User: The target is a rubrerythrin diiron-binding domain-containing protein from Candidatus Micrarchaeota: MFEEFFGSGSIDVARGIQIAINLEMESIKYYGEKSEEMESKEAAQLLRFIMKEEENHLKQLELLKERFSKKKWINAEKLGKPKGPELYKKDKPPAVREDSGDVAILLGAAKSEREAKEFYEKFAEKIKDEEGRRFFMRLAEFEQSHYELFDGILKASEVRVEGGDLL

The starting design is an 87-residue minibinder: MLSVEEGIERIREALERAEEGADSLFQSRLYAAMAMAVLQDPEENPDSEEFERFRRQVLDRLSRAAGDPGRQAEAIRELARRLERIL

Predicted complex (target, then binder):
């Protein structure tokens, strides 16, 4: 998957930034649409929360595109800090009905977030500039936090994630 | 700068890979994102009105299909067929 983009040598950082912009736009539309399809109101609210985080990522990536044309970066702190399972605090994650369409949406989303994390991690590893590397590592941390939120709902609903550890 | 024909061929290859990448939602999104990035790169796009019109049509189609894997796959297949007619 990533080999065609990253290759064995140097990377085109500007193209990687554009790919990241396009990925965030796809996520925003996907979570927006799926939040309206969710049966669970709590799960729908989670999708909308994640969508708003992706909107901030898109904003910062678009600013990064402009700055990188001038050989400048953006501090990773502009992305904020991922919330992850701490959003649930002392409460258990919400559960969804095992036989609802919500399960299929959550399973697909969890897998997608894990793969997005891997993409951002591999892209960050190829960036020589420390500030740029931290920016994309922070994006990977956000994707991990989204995976953990989805995984929490799935575990509370007693659903196993394919290819993961047994629940 | 690539010729018009070379630019179209690179887009066709990216769109075909996006179509073949239906193994997961993220893989489909990644290949679509890569194809769009080629279309959005000034150094990859030929300097011609014909190509600019085609590029805008592709970007618009992919943007309307964003967030829907079924629509996205359909749009990619349709765009691949249109590219063959241009070649």
């Amino acid at each position: 998957m990533f080999e065609e983009f990253f290759g064995s040598g140097s990377i085109d950082v500007a193209r990687g930034i554009q790919i990241a912009i396009n990925l965030e736009m796809e996520s925003i539309k996907y979570y927006g649409e799926k939040s309206e399809e969710m049966e669970s109101k709590e799960a729908a609210q989670l999708l909308r929360f994640i969508m708003k985080e992706e909107e901030n990522h898109l904003k910062q990536l678009e600013l990064l595109k402009e700055r990188f044309s001038k050989k400048k970066w953006i501090n990773a702190e502009k992305l904020g800090k991922p919330k992850g399972p701490e959003l649930y605090k002392k409460d258990k994650p919400p559960a969804v009905r095992e036989d609802s369409g919500d399960v299929a949406i959550l399973l697909g989303a969890a897998k997608s977030e894990r793969e997005a994390k891997e993409f951002y991690e591999k892209f960050a590893e190829k960036i020589k500039d420390e500030e740029g590397r931290r920016f994309f590592m922070r994006l990977a941390e956000f994707e991990q936090s989204h995976y953990e939120l989805f995984d929490g709902i799935l575990k509370a609903s007693e659903v196993r994630v394919e290819g993961g550890d047994l629940l | 700068m690539l010729s018009v024909e070379e630019g179209i061929e690179r887009i066709r290859e990216a769109l075909e890979r996006a179509e073949e990448g239906a193994d997961s939602l993220f893989q489909s999104r990644l290949y679509a994102a890569m194809a769009m990035a080629v279309l959005q790169d000034p150094e990859e796009n030929p300097d011609s009105e014909e190509f600019e019109r085609f590029r805008r049509q592709v970007l618009d189609r992919l943007s309307r299909a964003a967030g829907d894997p079924g629509r996205q796959a359909e749009a990619i297949r349709e765009l691949a067929r249109r590219l063959e007619r241009i070649l």

Where do they meet?

Model: The binder's second helix lies across a greasy patch formed by target Met1, Phe2, Phe5, Ile19, Leu23 and Phe119. Polar target residues, including Arg15, Gln18, Asn22 and Glu26, border it. All structures and binding changes here are computational predictions, not experimental observations.

User: What happens if binder leucine 25 goes to alanine and arginine 29 to tyrosine?

Model: Predicted binding is much weaker. Leu25 rests on target Tyr30, while Arg29 lies against Glu26 and hydrogen-bonds to Ser27, Ser112 and the Leu23 backbone. The variant has no reliable placement. A stiff ring may fit poorly where flexible arginine does, but shortening Leu25 could also be responsible.

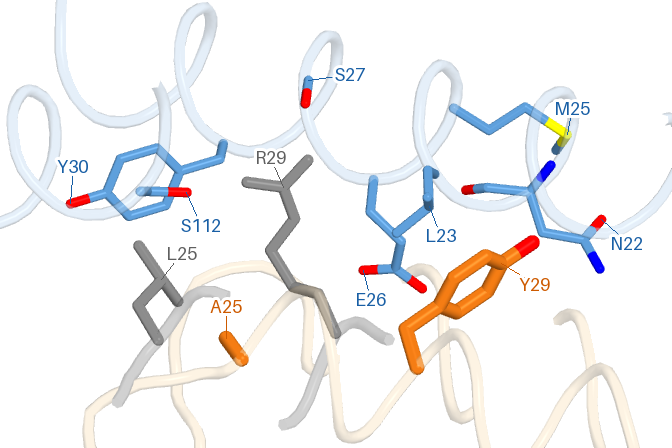
Leucine 25 to alanine and arginine 29 to tyrosine, overlaid on the earlier pose near target Glu26 and Tyr30, with old side chains gray, new ones orange and target residues blue. Each close-up shows one of several predicted models, with close polar atoms joined by dashes; a bond that most other predictions lack is treated as absent in the text.

User: And alanine 33 to serine with alanine 37 to leucine?

Model: The pair is expected to hurt. Both alanines are in the second helix, Ala33 against target Asn22 and Leu23, and Ala37 against Gln18. The new binding mode is uncertain; such close quarters may not suit added polarity or bulk.

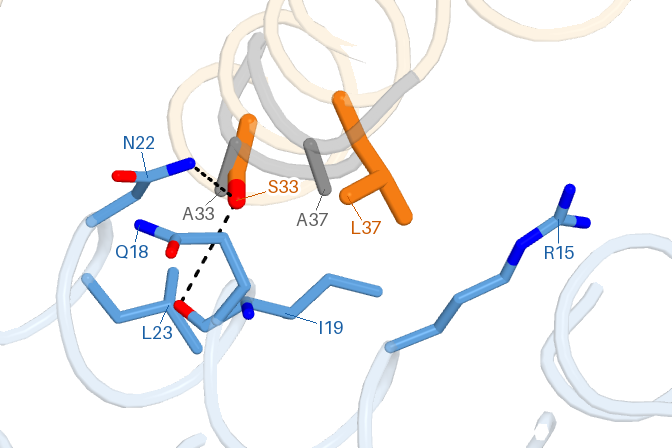
Alanine 33 to serine and alanine 37 to leucine, beside target Gln18, Asn22 and Leu23.

User: What about arginine 17 to asparagine and methionine 34 to leucine?

Model: These are predicted to be very harmful, leaving no dependable pose. Arg17, in the first helix, forms a salt bridge with target Glu4 that neutral asparagine cannot make. Met34 nestles against Phe5 and Ile19, where branched leucine may fit less well.

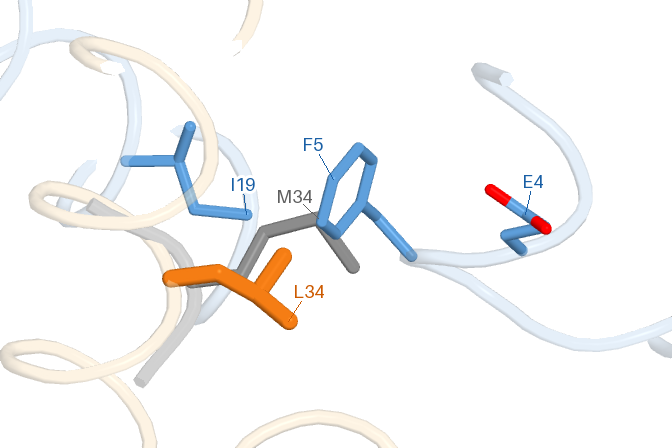
Methionine 34 to leucine, near target Phe5 and Ile19.

User: Suppose methionine 34 to leucine comes with glutamine 40 to methionine instead?

Model: Predicted binding is again far weaker, with no clear docking. Gln40 hydrogen-bonds to target Gln18 and Asn22 through an amide that methionine lacks. Leu34 is common to this design and the previous one, which makes it suspect without isolating it.

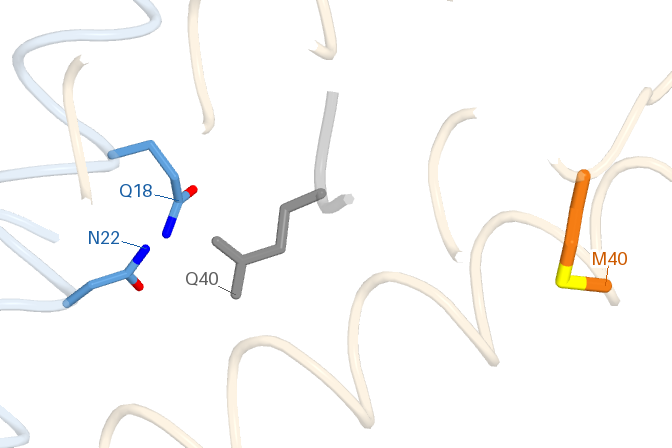
Glutamine 40 to methionine, overlaid on the earlier pose by target Gln18 and Asn22.

User: How does phenylalanine 26 to valine fare with valine 38 to alanine?

Model: The combination is predicted to be strongly deleterious, and its pose is unresolved. Phe26 spreads over target Met1, Phe2, Leu23, Glu115, Ala116 and Phe119, whereas Val38 only grazes Arg15. Losing the ring's broad surface seems the likelier cause.

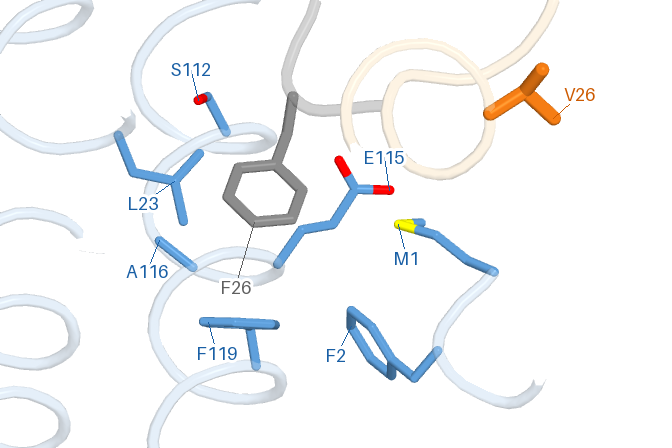
Phenylalanine 26 to valine, overlaid on the earlier pose near target Phe2, Leu23 and Phe119.

User: And arginine 29 to leucine with leucine 30 to asparagine?

Model: They are expected to hurt badly. Leu30 sits among target Met1, Phe2 and Phe119, an oily setting that probably disfavors an amide. Leucine also cannot make Arg29's hydrogen bonds. Without a credible pose, neither effect can be confirmed.

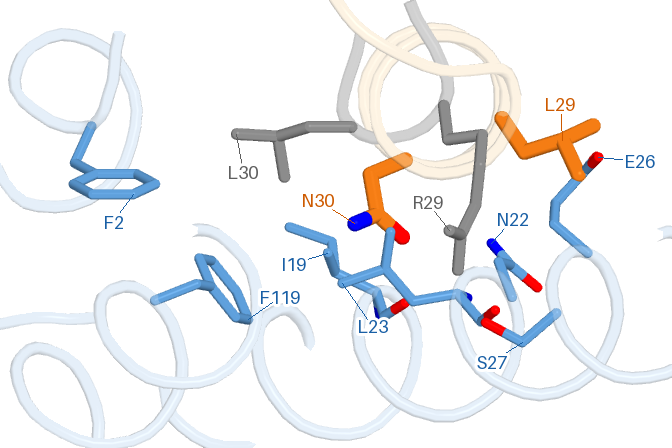
Arginine 29 to leucine and leucine 30 to asparagine, overlaid on the earlier pose near target Phe2, Glu26 and Phe119.

User: What about glutamine 27 to alanine and arginine 82 to glutamate?

Model: Predicted binding is stronger, so this becomes the running best and both mutations carry forward. Ala27 touches target Met1 as glutamine does, suggesting the amide is dispensable. Position 82, in the fourth helix, has no lasting target contact either way. Binder Asp41 gains packing against Arg15, but the contacts do not show which mutation helps.

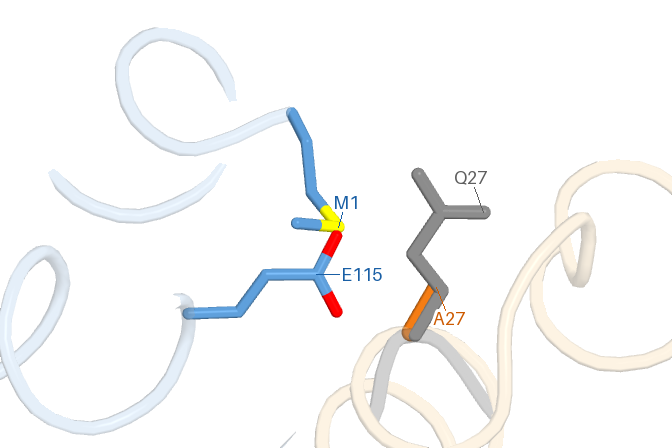
Glutamine 27 to alanine, near target Met1 and Glu115.

User: On that background, what do leucine 25 to serine and arginine 29 to tyrosine do?

Model: They are predicted to be very harmful. In the running best, Leu25 leans on target Tyr30 and Ser112, and Arg29 lies along Glu26 and Tyr30 while hydrogen-bonding to Ser112. No reliable pose emerges, and once more the added ring cannot be separated from the lost leucine.

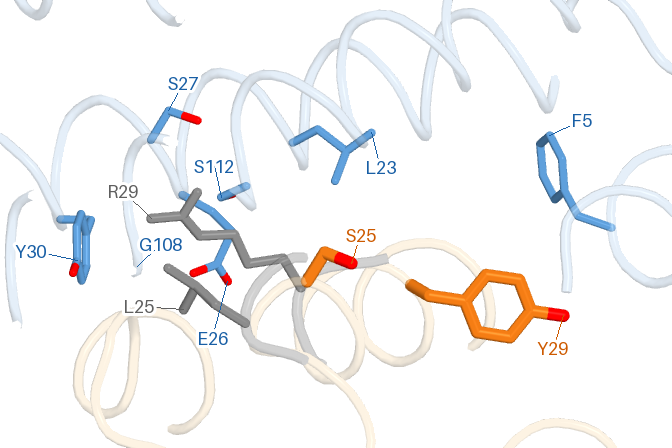
Leucine 25 to serine and arginine 29 to tyrosine, overlaid on the earlier pose near target Glu26, Tyr30 and Ser112.

User: And tyrosine 31 to tryptophan with glutamine 40 to asparagine?

Model: Predicted binding is much weaker, and the placement is uncertain. Tyr31 touches target Met1, where a larger ring might crowd the interface. Asparagine keeps Gln40's amide but may be too short to reach Gln18 and Asn22.

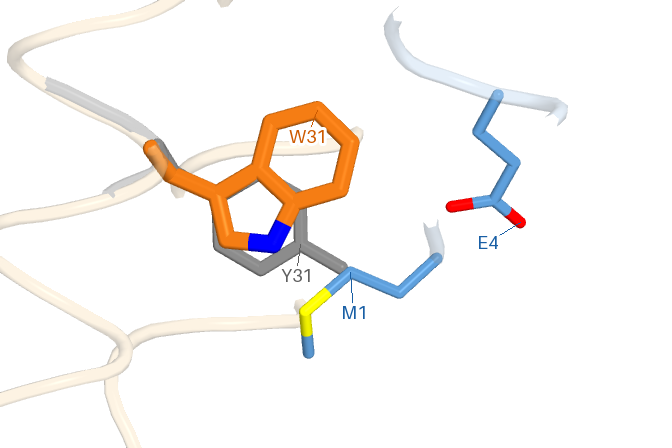
Tyrosine 31 to tryptophan, near target Met1 and Glu4.

User: What of leucine 25 to glycine and methionine 34 to phenylalanine?

Model: This design is predicted to be highly deleterious, with no settled pose. Glycine removes the side chain touching target Tyr30 and Ser112 and may loosen the helix. Phenylalanine, like leucine, may adapt to Phe5 and Ile19 less readily than methionine.

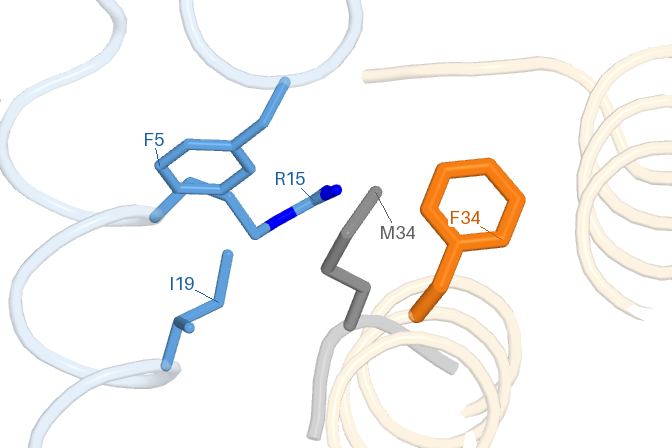
Methionine 34 to phenylalanine, overlaid on the earlier pose by target Phe5 and Ile19.

User: How about alanine 66 to tyrosine and glutamine 72 to glycine?

Model: The pair is expected to hurt. Loop residue 66 trades contact with target Lys29 for Glu26, while Gly72, in the fourth helix, loses glutamine's hydrogen bond to Glu26. Binder Gly67's backbone bond to Glu26 also goes, as does Ala27's contact with Met1. The new packing seemingly fails to compensate.

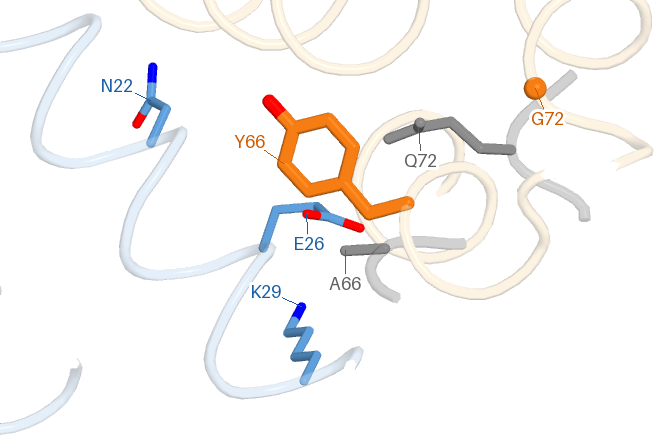
Alanine 66 to tyrosine and glutamine 72 to glycine, near target Glu26 and Lys29.

User: And tyrosine 31 to methionine with arginine 71 to leucine?

Model: Predicted binding drops sharply, and no trustworthy pose remains. Methionine replaces the ring against target Met1, and leucine cannot keep Arg71's salt bridge to Glu33. Either loss could matter.

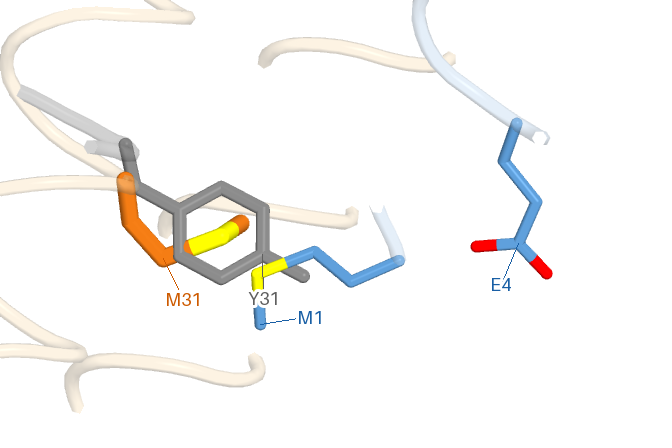
Tyrosine 31 to methionine, near target Met1 and Glu4.

User: What happens with glutamate 16 to arginine and arginine 29 to glycine?

Model: Predicted binding is much stronger, and both mutations enter the running best. Position 16, in the first helix, has no persistent target contact before or after. Gly29 gives up arginine's packing and its hydrogen bond to target Ser112, merely brushing Leu23 and Glu26. Meanwhile binder Arg17 gains contact with Phe5, Met34 gains Phe2, and Phe26 leaves Glu115, Ala116 and Phe119.

Removing bulk may let the helix reseat, which would fit the poor showing of tyrosine and leucine at 29, though Arg16 could contribute too.

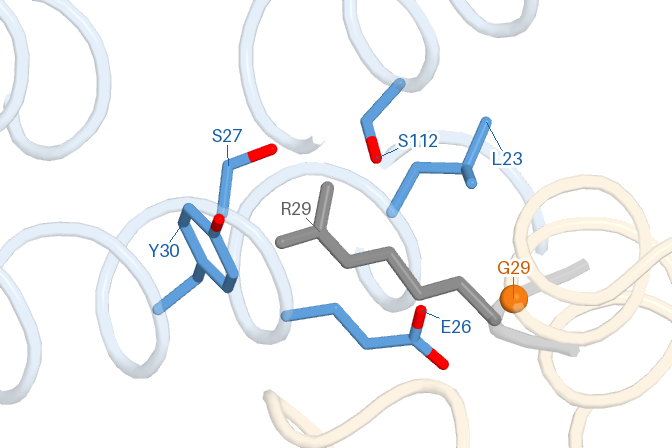
Arginine 29 to glycine, near target Leu23, Glu26 and Ser112.

User: From there, what about glutamine 57 to alanine and arginine 61 to glutamate?

Model: They are predicted to be very harmful, leaving the docking unresolved. Neither third-helix residue steadily touches the target, so contacts do not explain this. The binder's own fold or charge balance may be affected.

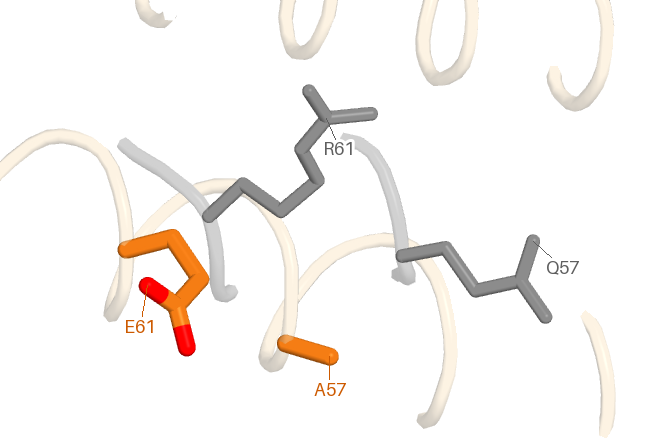
Glutamine 57 to alanine and arginine 61 to glutamate, overlaid on the earlier pose with no target residue close by.

User: And glutamine 57 to alanine with tyrosine 31 to leucine?

Model: This is expected to hurt greatly, again without a reliable pose. Tyr31 now hydrogen-bonds to target Glu4 and rests on Phe5, and leucine offers neither hydroxyl nor ring. However, Ala57 recurs from the previous design and could be responsible.

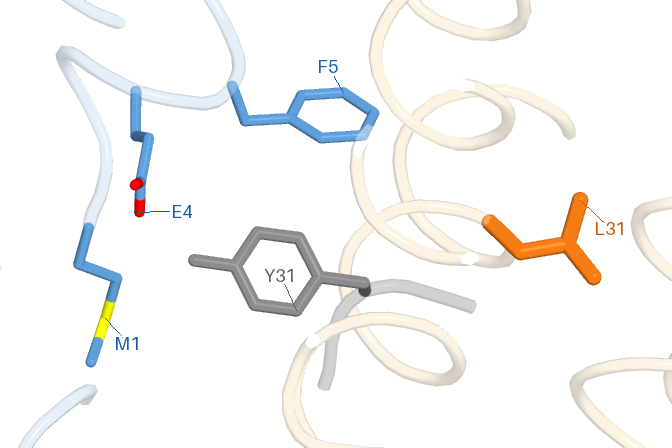
Tyrosine 31 to leucine, overlaid on the earlier pose near target Glu4 and Phe5.

User: What do aspartate 23 to glutamate and glutamine 72 to tyrosine do?

Model: Predicted binding is far weaker. Loop position 23 makes no steady target contact in either form. Tyr72 loses the hydrogen bond to target Glu26, and binder Pro69 comes away from Tyr30. Glycine at 72 loses the same bond, suggesting that it matters.

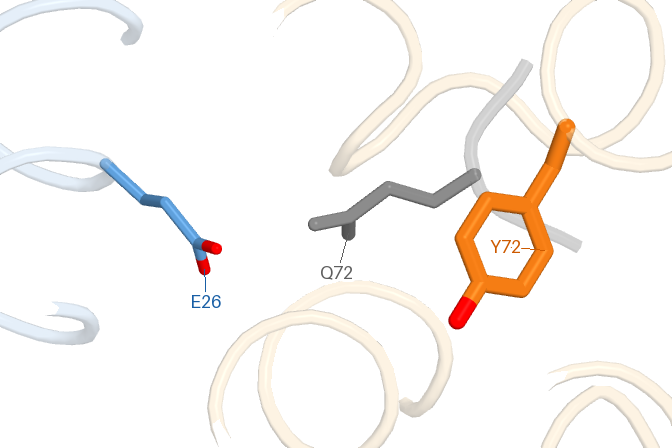
Glutamine 72 to tyrosine, near target Glu26.

User: Which design is best overall?

Model: It combines glutamate 16 to arginine, glutamine 27 to alanine, arginine 29 to glycine and arginine 82 to glutamate. Its predicted binding is much stronger than the starting design's, with a confidently modelled interface.

Its sequence is: MLSVEEGIERIREALRRAEEGADSLFASGLYAAMAMAVLQDPEENPDSEEFERFRRQVLDRLSRAAGDPGRQAEAIRELARELERIL

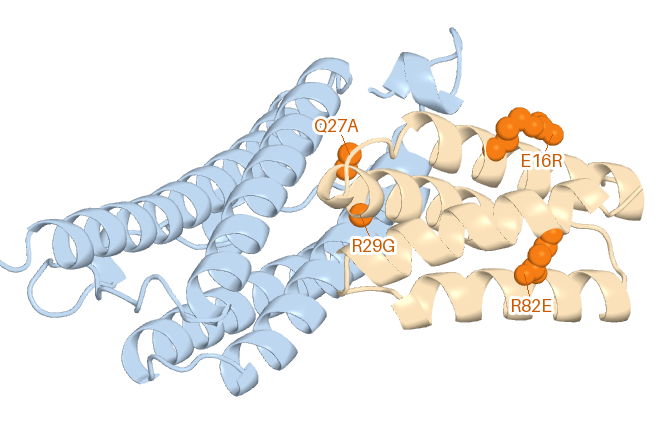
The whole final complex, with the target pale blue, the binder pale orange and side chains that differ from the start as orange spheres.

User: So what does this target want from a binder?

Model: The predictions favor a helix with a hydrophobic center: flexible Met34 against target Met1, Phe2, Phe5, Phe6 and Ile19, and Leu30 against Met1, Leu23 and Phe119. Binder Phe26 rests on Lys111, and Arg17 and Tyr31 on Phe5, with the tyrosine also bonding to Glu4. Small residues seem to suit close approaches, with glycine at 29 and alanines at 33 and 37.

Around the rim, they favor polar partners with enough reach: binder Gln40 for target Gln18 and Asn22, Asp41 for Arg15, and Gln72 for Glu26.

They argue against bulk at binder positions 29 and 37, polarity at 30, shrinking Leu25 or Phe26, and replacing Tyr31, Met34 or either of those glutamines. Even changes away from the interface, at 57 and 61, can be costly. Because every mutation comes paired with another, these preferences remain inferences.